The starting design is a 94-residue helical minibinder set against the ATP-PPase domain of GMP synthase subunit B from Saccharolobus islandicus. Structures and outcomes alike are computed, so every statement about binding is a prediction from a modelled interface, not a measurement.

Target sequence: FDPASFVKEIGPQLKQKVGNERVLAAVSGGVDSTTAAVLAYNLLGNKVIPVLIDTGFLRKNEAEKIKAYLSNVLPNLIVVDERETFTSEIEGMEEAEAKRKKFRELFYSSISSLMRKFNAKYLMQGTIAADWVETQGGIKTQHNVLVQIGIDTEKEWGFTLIEPLADLYKNEVRELARYLKLPKEISER

Starting design: GLSFEEVIERKLVRRYNVPEEIKDFIIDAYRSGEDFEREVSEFRRELVREHREREARGEGTGAERRRRRRRIVNILKVLIIAIVYEEYLREARQ

Structure prediction before any mutation:
Amino acid sequence: FDPASFVKEIGPQLKQKVGNERVLAAVSGGVDSTTAAVLAYNLLGNKVIPVLIDTGFLRKNEAEKIKAYLSNVLPNLIVVDERETFTSEIEGMEEAEAKRKKFRELFYSSISSLMRKFNAKYLMQGTIAADWVETQGGIKTQHNVLVQIGIDTEKEWGFTLIEPLADLYKNEVRELARYLKLPKEISER
Amino acid sequence: GLSFEEVIERKLVRRYNVPEEIKDFIIDAYRSGEDFEREVSEFRRELVREHREREARGEGTGAERRRRRRRIVNILKVLIIAIVYEEYLREARQ
């Protein structure tokens, strides 16, 4: 795998698809989502709006730590404070699957609001080939797709997805992350 | 809303440009299979096994291998989402 060749291949494709539109990139602090966002930022600049939604279920100060780790490679990363919204809507719930469903609804509602706020047409995700090929936790973690395509809610969020890492395995994503100079705290996770 | 068959065809098979044979398999498993998740998961595991064997043989150029990977990933997406959607429908009936 040659990261430089991959970037040269994907760059024109991504630029052509996005055109003059804006892209919201959901950053979780994991290697996949962060690599996708940094790749896109290097190729598209300020058309990429990277966001970290702080739901209140992160570790103490985790959002601040992630922003600090990424300050050199993703200087426009925005931390969006949704802690009160998520905790107030979920705190009184007792059934685990109901909590997960509510969490997914709140998360994509926040994404939808941010996409409107920033006039973004595209949602970028760090989906990789391993999420579908290797599958040891993949089936249960793929419920987010039902929300994205409007199957398990009364609302269709209307996202147009970009998945720039969809053809890569995890080791290739880590090689790309190192090439893009992501900090070791992210690239070796 | 949409029927199971409409979701499979319109939201999955057409969206990911997956062969009609995959649609036919999923619909047949849904209508006749007592254990949809098991049948579809067994087929999915067979596809992954065949893909890994082909990758191990090193067939094709780097670009050809990535295109083949894209195709199998799209098929796996449809199979996995179909499993998740069928589970959702079962839970909704309770």

Helix 4 of the binder supplies most of the interface. At one end, its Arg66, Arg69 and Arg70 form salt bridges with the target's Glu9, Glu172 and Asp167, respectively. In the middle, its Val73, Leu76, Lys77, Ile80 and Ile81 gather around the target's Trp132, and further along Val84 meets the target's Leu146. Helix 1 reaches the target's Ile149 and Ile151, while helix 3 rests on its Val133. From here on, residues numbered above 94 are the target's, and the rest are the binder's unless marked otherwise. The reference is the best design so far, initially this one.

## Trial 1

With V7F, I8L, P19S and I72L, the design ranks about level with the reference, and the edits are not kept. Phe7 loses the contact valine makes with Ile151, Leu72 only grazes Val133, and positions 8 and 19 stay off the target. Tyr88 also leaves Asp152, apparently at little net cost.

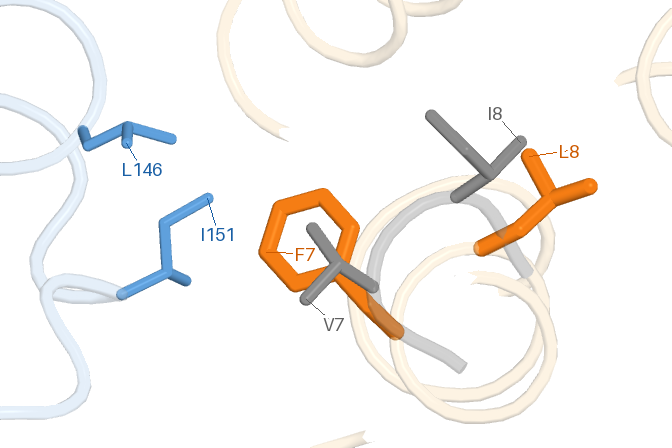
V7F and I8L with Leu146 and Ile151, showing old side chains in gray, new ones in orange and target residues in blue. The close-ups each come from a single predicted structure, whose polar contacts are dashed; the text goes by what most predictions agree on, which may be fewer bonds.

## Trial 2

R69F, I81G, I83V and V84A together score far below the reference. No reliable pose emerges, so only the old contacts offer clues. Arg69 pairs with Glu172 and hydrogen-bonds to the Asp167 backbone, neither of which a phenylalanine side chain can do. Trimming Ile81 and Val84 may also cost packing against Trp132, Val145 and Leu146.

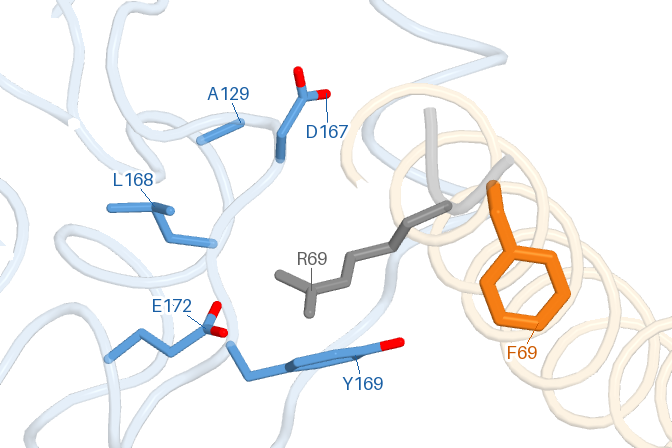
R69F with the target's Asp167, Tyr169 and Glu172.

## Trial 3

L2I, I80Q, Y88R and R90E leave predicted affinity essentially unchanged, and the reference stands. Gln80 stays against Trp132 and hydrogen-bonds to Asn144, while position 88 trades Asp152 for Gln148. The binder shifts, gaining polar contacts through Arg15 and Arg44 but losing hydrophobic ones through Val7, Ile81 and Val84. These changes may roughly cancel.

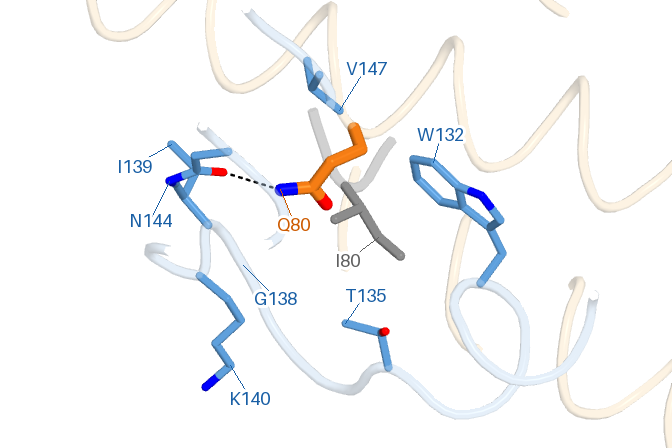
I80Q with the target's Trp132 and Asn144.

## Trial 4

The combination of R15K, R67E, I80S and V84A scores about the same as the reference and is set aside. In a shifted pose, Ser80 lies against Trp132 and Gly138, Ala84 meets Val145, and Lys15 bonds to the Gln148 backbone. New helix 1 contacts perhaps offset the lost salt bridges of Arg66 and Arg70.

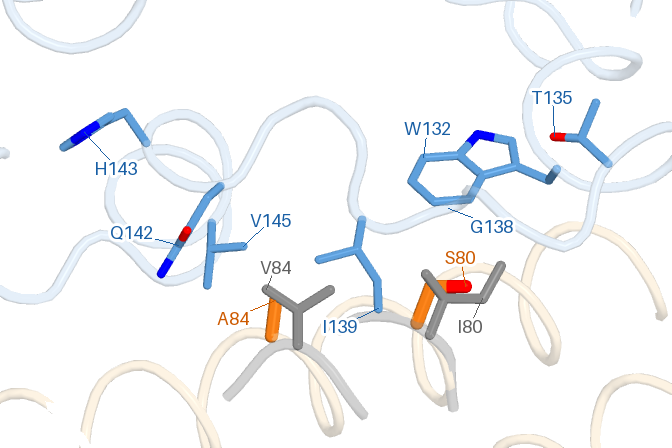
I80S and V84A with the target's Trp132, Gly138 and Val145.

## Trial 5

V48A, V73G, I81M and V84W give a design that ranks worse, and it cannot be placed on the target with confidence. Shrinking Val48 and Val73 removes carbon that lay against Val133, Ala129 and Trp132. Glycine may also loosen helix 4, and tryptophan may be too bulky where Val84 met Leu146.

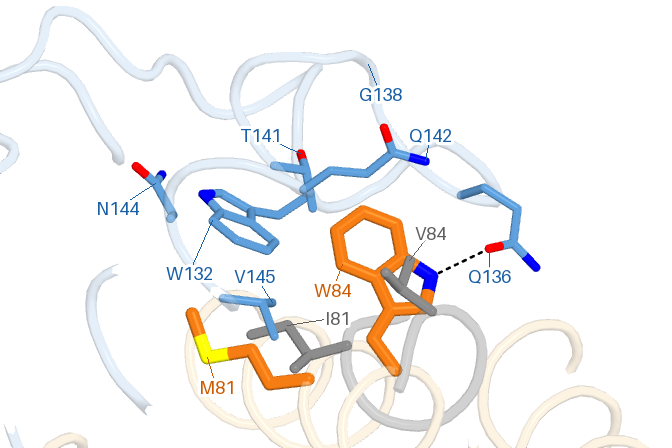
V84W and I81M with the target's Trp132, Gln142 and Val145.

## Trial 6

V7F, S41Q, I80S and I81G give a design that ranks better and becomes the reference. Ser80 and Gly81 only brush the surface the isoleucines covered, and the binder resettles. Gln41 reaches Gly138, Phe7 and Leu12 lie against Ile151, and Tyr16 and Lys77 engage Ile149, while Tyr85 and Tyr88 lose their contacts.

Less bulk on helix 4 plausibly lets helices 1 and 3 approach. Yet V7F, I80S and I81G have each appeared in sets that brought no gain, so no single edit can take the credit.

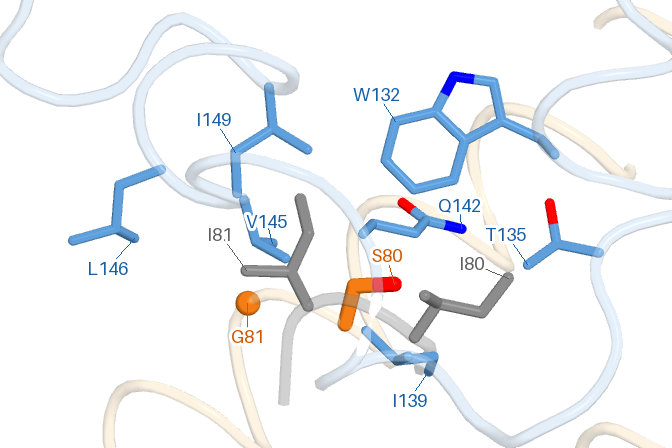
I80S and I81G with the target's Trp132, Val145 and Ile149.

## Trial 7

Predicted affinity is lower after Y16I, E37W, R44Y and E87D. Ile16 touches Ile149 but cannot keep tyrosine's hydrogen bond to its backbone. Tyr44 retains arginine's bond to the Trp132 backbone but not the one to Thr135, and the salt bridge from Arg70 to Asp167 goes. New contacts, including Trp37 on Lys140, seem not to compensate.

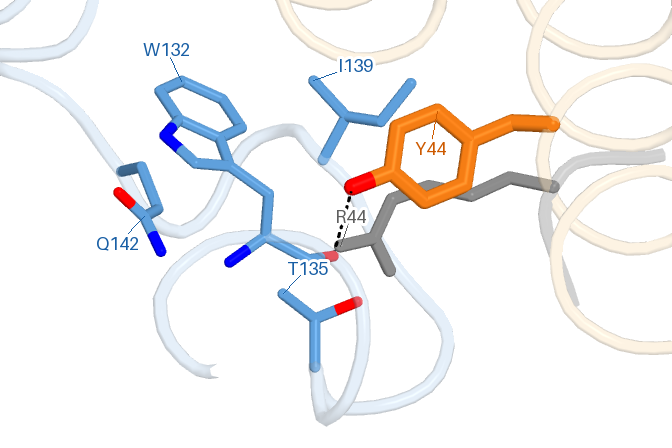
R44Y with the target's Trp132, Thr135 and Ile139.

## Trial 8

Predicted affinity is higher after Y16L and Y88E, and both are carried forward. Neither new side chain does much directly: Leu16 gives up the hydrogen bond and just skims Ile149, and Glu88 hardly reaches Leu146. The gain may come indirectly from helix 3, where Gln41 now rests on Ile139 and bonds to its backbone, and Arg44 adds a bond to the Thr135 side chain.

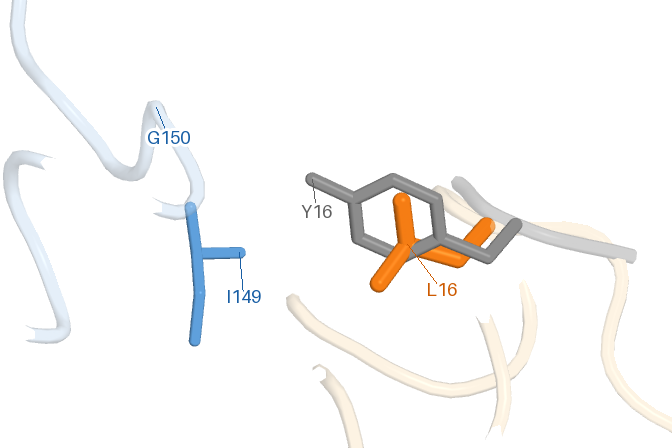
Y16L with the target's Ile149 and Gly150.

## Trial 9

A design carrying R15V, R70W, V73W and S80F is expected to be a far weaker binder, and it has no dependable pose. Large aromatics probably crowd the places where Val73 fits against Ala129 and Trp132, and Ser80 against Ile139. The edits also remove the groups through which Arg15 and Ser80 bond to target backbone, along with the positive charge beside Asp167.

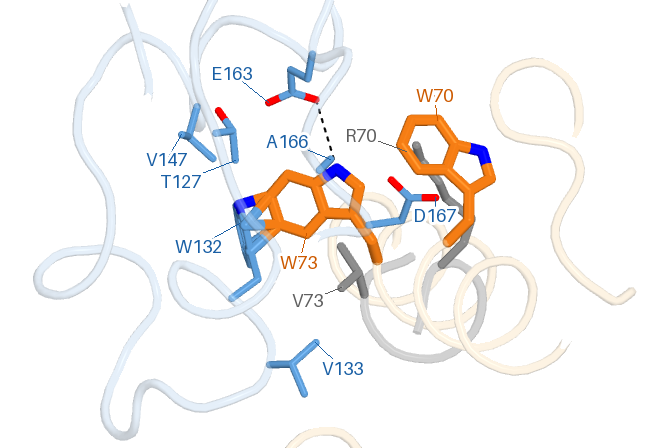
V73W and R70W with the target's Trp132 and Asp167.

## Trial 10

Q41S, S80T, G81I and V84A rank far worse than the reference. The shorter Ser41 scarcely reaches Ile139, and Thr80 lacks serine's bond to the Lys140 backbone. The binder shifts, with Ile81 on Ile151 and Ala84 on His143, and Arg15 and Arg44 lose backbone bonds. Renewed bulk at 80 and 81 may be what displaces it.

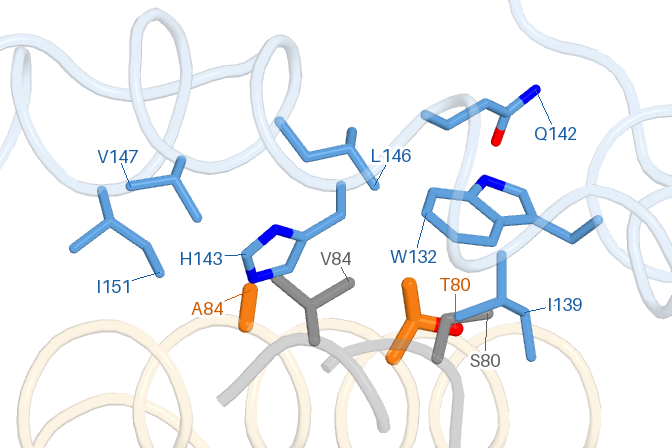
V84A and S80T with the target's Trp132, Ile139 and His143.

## Trial 11

With F43L, R52Y, I72A and I83V, the design scores below the reference. Tyr52 gains packing on Val133 and a hydrogen bond to Glu134, while Ala72 loses touch with the target and position 83 moves from Thr141 to Ile139. The unedited Gln41 lets go of Gly138 and Ile139, which may outweigh the local gain.

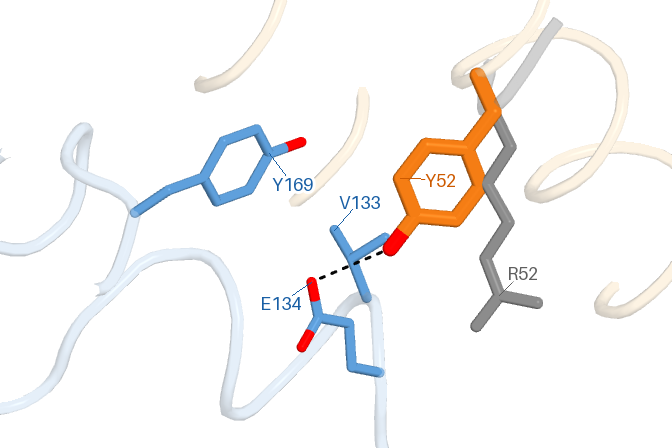
R52Y with the target's Val133 and Glu134.

## Trial 12

The pair R15K and V84A lowers predicted affinity. Lys15 forms a salt bridge with Asp152 in place of arginine's bonds to the Ile149 and Gly150 backbone, which suit a branched guanidinium group. Ala84 keeps Leu146 but no longer reaches Thr141 or Val145, and Phe7 and Gln41 lose packing. Both edits were part of the neutral set in trial 4, so their cost seems to depend on the surrounding sequence.

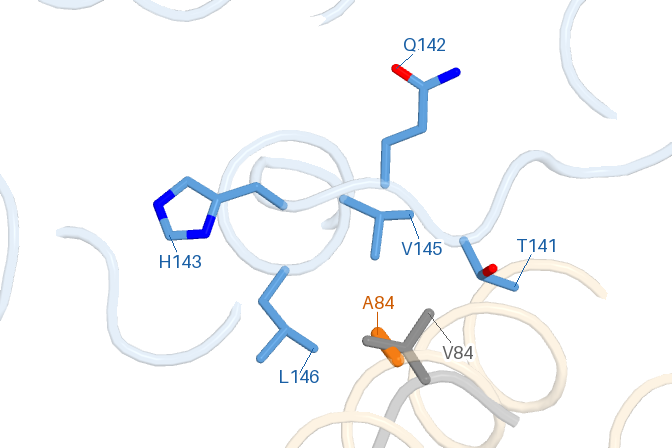
V84A with the target's Thr141, Val145 and Leu146.

## Trial 13

R15E, K77S, L79I and S80L score far below the reference, without a trustworthy pose. Lys77 ordinarily lays its long chain against Trp132 and Ile149 and pairs its charge with Glu163, a double role serine is unlikely to fill. The side chains of Glu15 and Leu80 also cannot donate the hydrogen bonds their predecessors offered the target backbone.

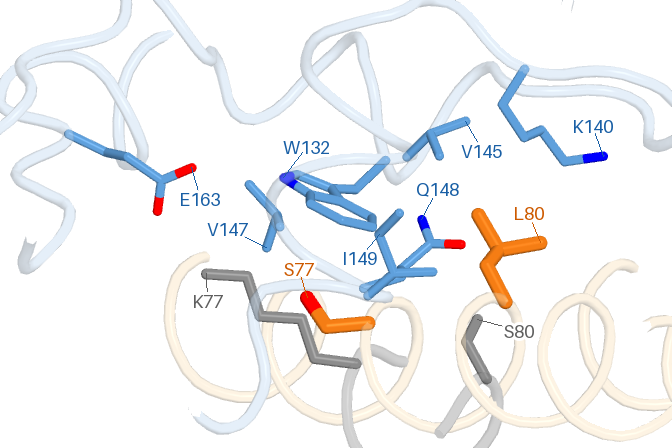
S80L and K77S with the target's Trp132, Lys140 and Glu163.

## Trial 14

After F7V, L16Y, Q41R and V84A, the design is expected to be a much weaker binder. Val7 makes only glancing contact with Ile151, Tyr16 skims Gly150, and Arg41 loses glutamine's hold on Gly138 and Ile139. The pose moves, leaving Ala84 on Gln148, away from valine's hydrophobic patch. Helices 1, 3 and 4 all seem to loosen together.

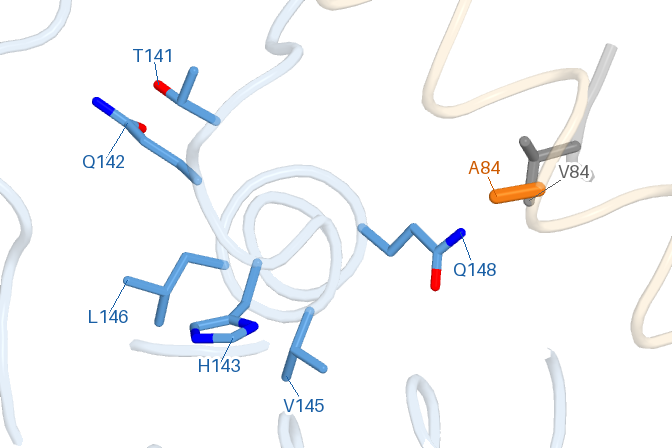
V84A with the target's Val145, Leu146 and Gln148.

## Trial 15

The set R44Q, S80D, I83W and V84L ranks far worse. Gln44 bonds to the Gly138 backbone instead of Thr135, and Asp80 gives up Lys140 to sit against Trp132 and His143, possibly a costly place for a charge. In the shifted pose, Trp83 and Leu84 find new partners, but helix 1 loses contacts with Ile149, Ile151 and Asp152.

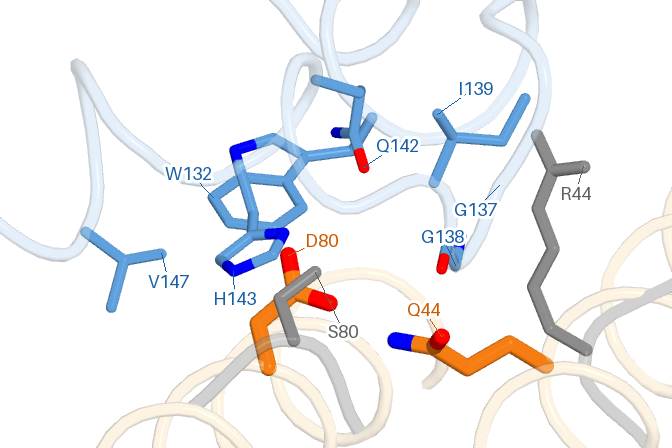
R44Q and S80D with the target's Trp132, Gly138 and His143.

## Trial 16

Predicted affinity is far lower with Q41I, R44T, R66S and S80I, and the binder's placement is uncertain. In the reference, Gln41, Arg44 and Ser80 all hydrogen-bond to the stretch from Thr135 to Lys140. Isoleucine side chains cannot do this, and threonine is probably too short. Ser66 also forfeits the salt bridge to the target's Glu9.

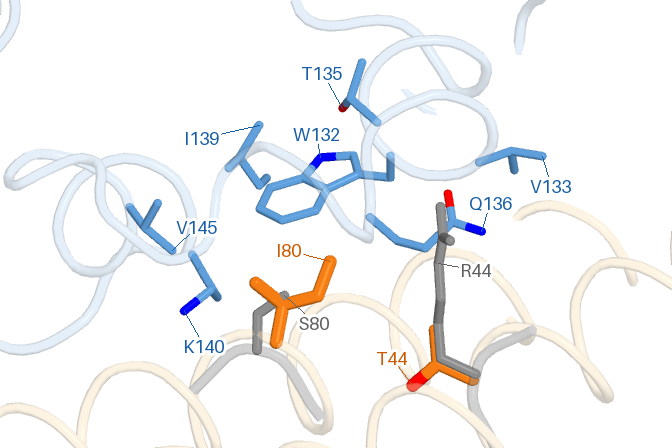
S80I and R44T with the target's Thr135, Ile139 and Lys140.

## Trial 17

R15Y, L16W, R52N and L79Y put the design below the reference. Trp16 gains packing and a backbone bond at Ile149, but Tyr15 loses arginine's bonds to the same region. Asn52 remains peripheral. Both Tyr79 and Gln41 come away from Ile139, and uncovering that hydrophobic side chain may contribute to the drop.

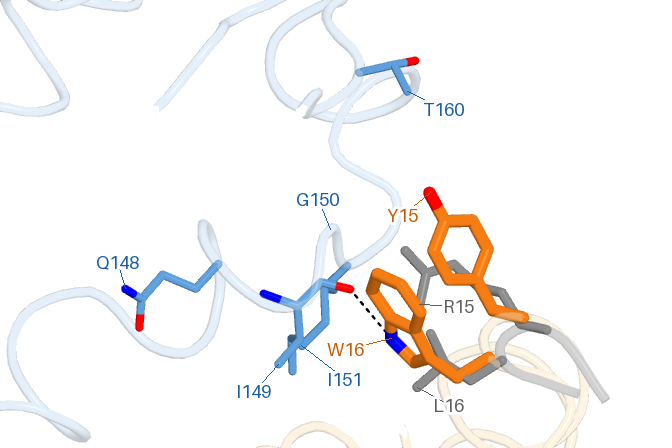
R15Y and L16W with the target's Ile149 and Gly150.

## Trial 18

R10E, E46R, A63R and I72L put the design slightly above the reference, which it replaces. Arg63 reaches the target's Glu9, placing positive charge by an acidic residue, and Leu72 settles on Val133, which isoleucine only grazed. Positions 10 and 46 stay off the target. Either new contact could help, though I72L brought no evident gain in trial 1, and Arg44 loses its bond to the Thr135 backbone.

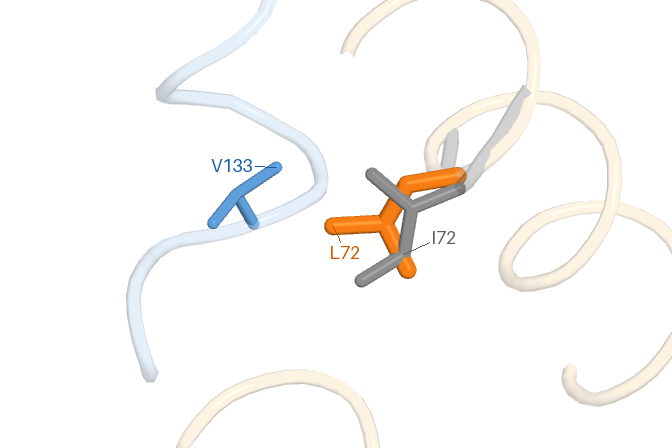
I72L with the target's Val133.

## Trial 19

With L12I, R52E, R63S and E88R, the design ranks worse. Ile12 keeps Ile149 but loses Ile151, as does Phe7, and Ser63 is barely within reach of the target's Glu9. Positions 52 and 88 have little contact either way. Thinner packing around Ile151 is a plausible cause, despite new contacts from Arg15 and Arg66.

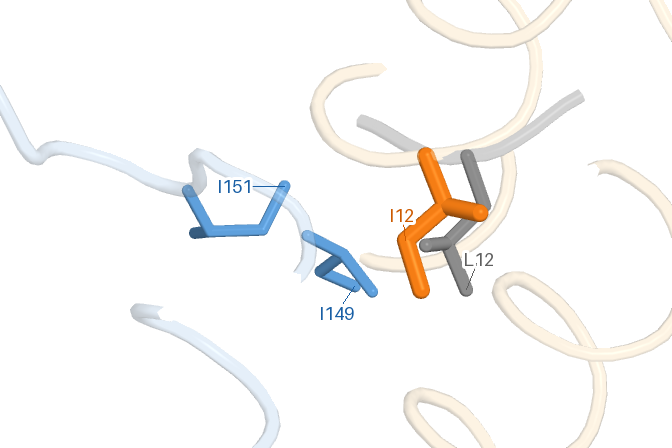
L12I with the target's Ile149 and Ile151.

## The resulting design

The best design is that of trial 18, carrying V7F, R10E, Y16L, S41Q, E46R, A63R, I72L, I80S, I81G and Y88E. It ranks far better than the start, although confidence in its predicted interface is moderate.

Final sequence: GLSFEEFIEEKLVRRLNVPEEIKDFIIDAYRSGEDFEREVQEFRRRLVREHREREARGEGTGRERRRRRRRLVNILKVLSGAIVYEEELREARQ

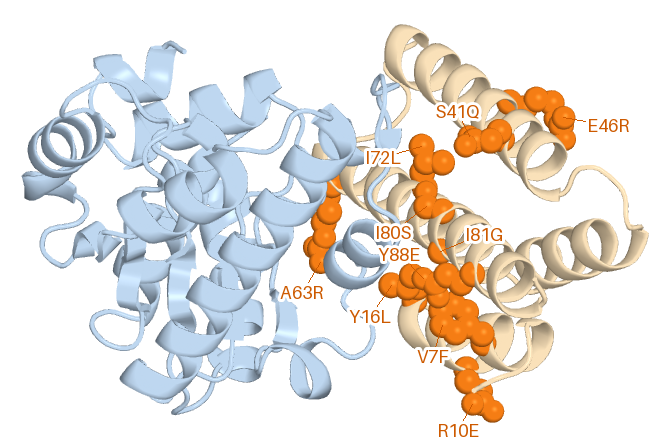
The whole final complex, with the target in pale blue, the binder in pale orange and side chains that differ from the start as orange spheres.

## What this target wants

The predictions favor a hydrophobic centre on helix 4 with positive charge beside it. Leu72, Val73 and Leu76 cover the target's Ala129, Trp132 and Val133, and Lys77 both lines Trp132 and pairs with Glu163. Arginines at 63, 66, 69 and 70 face the target's acidic Glu9, Asp167 and Glu172, while His51 hydrogen-bonds to Tyr169. At the other end, nonpolar Phe7, Leu12 and Val84 cover the patch formed by Val145, Leu146, Ile149 and Ile151, with Lys11 pairing with Asp152.

They also favor small residues at 80 and 81, and long hydrogen-bond donors at 15, 41 and 44, although none of these is among the final model's main contacts. Once Ser80 and Gly81 are in place, every set that enlarges either, or replaces Arg15, Gln41, Arg44 or Val84, ranks worse. Glycine or tryptophan at 73 and loss of the basic residues on helix 4 likewise appear only in poorer designs and are best avoided. Because the edits always come in groups, these preferences are inferred from combinations and are not established for any single position.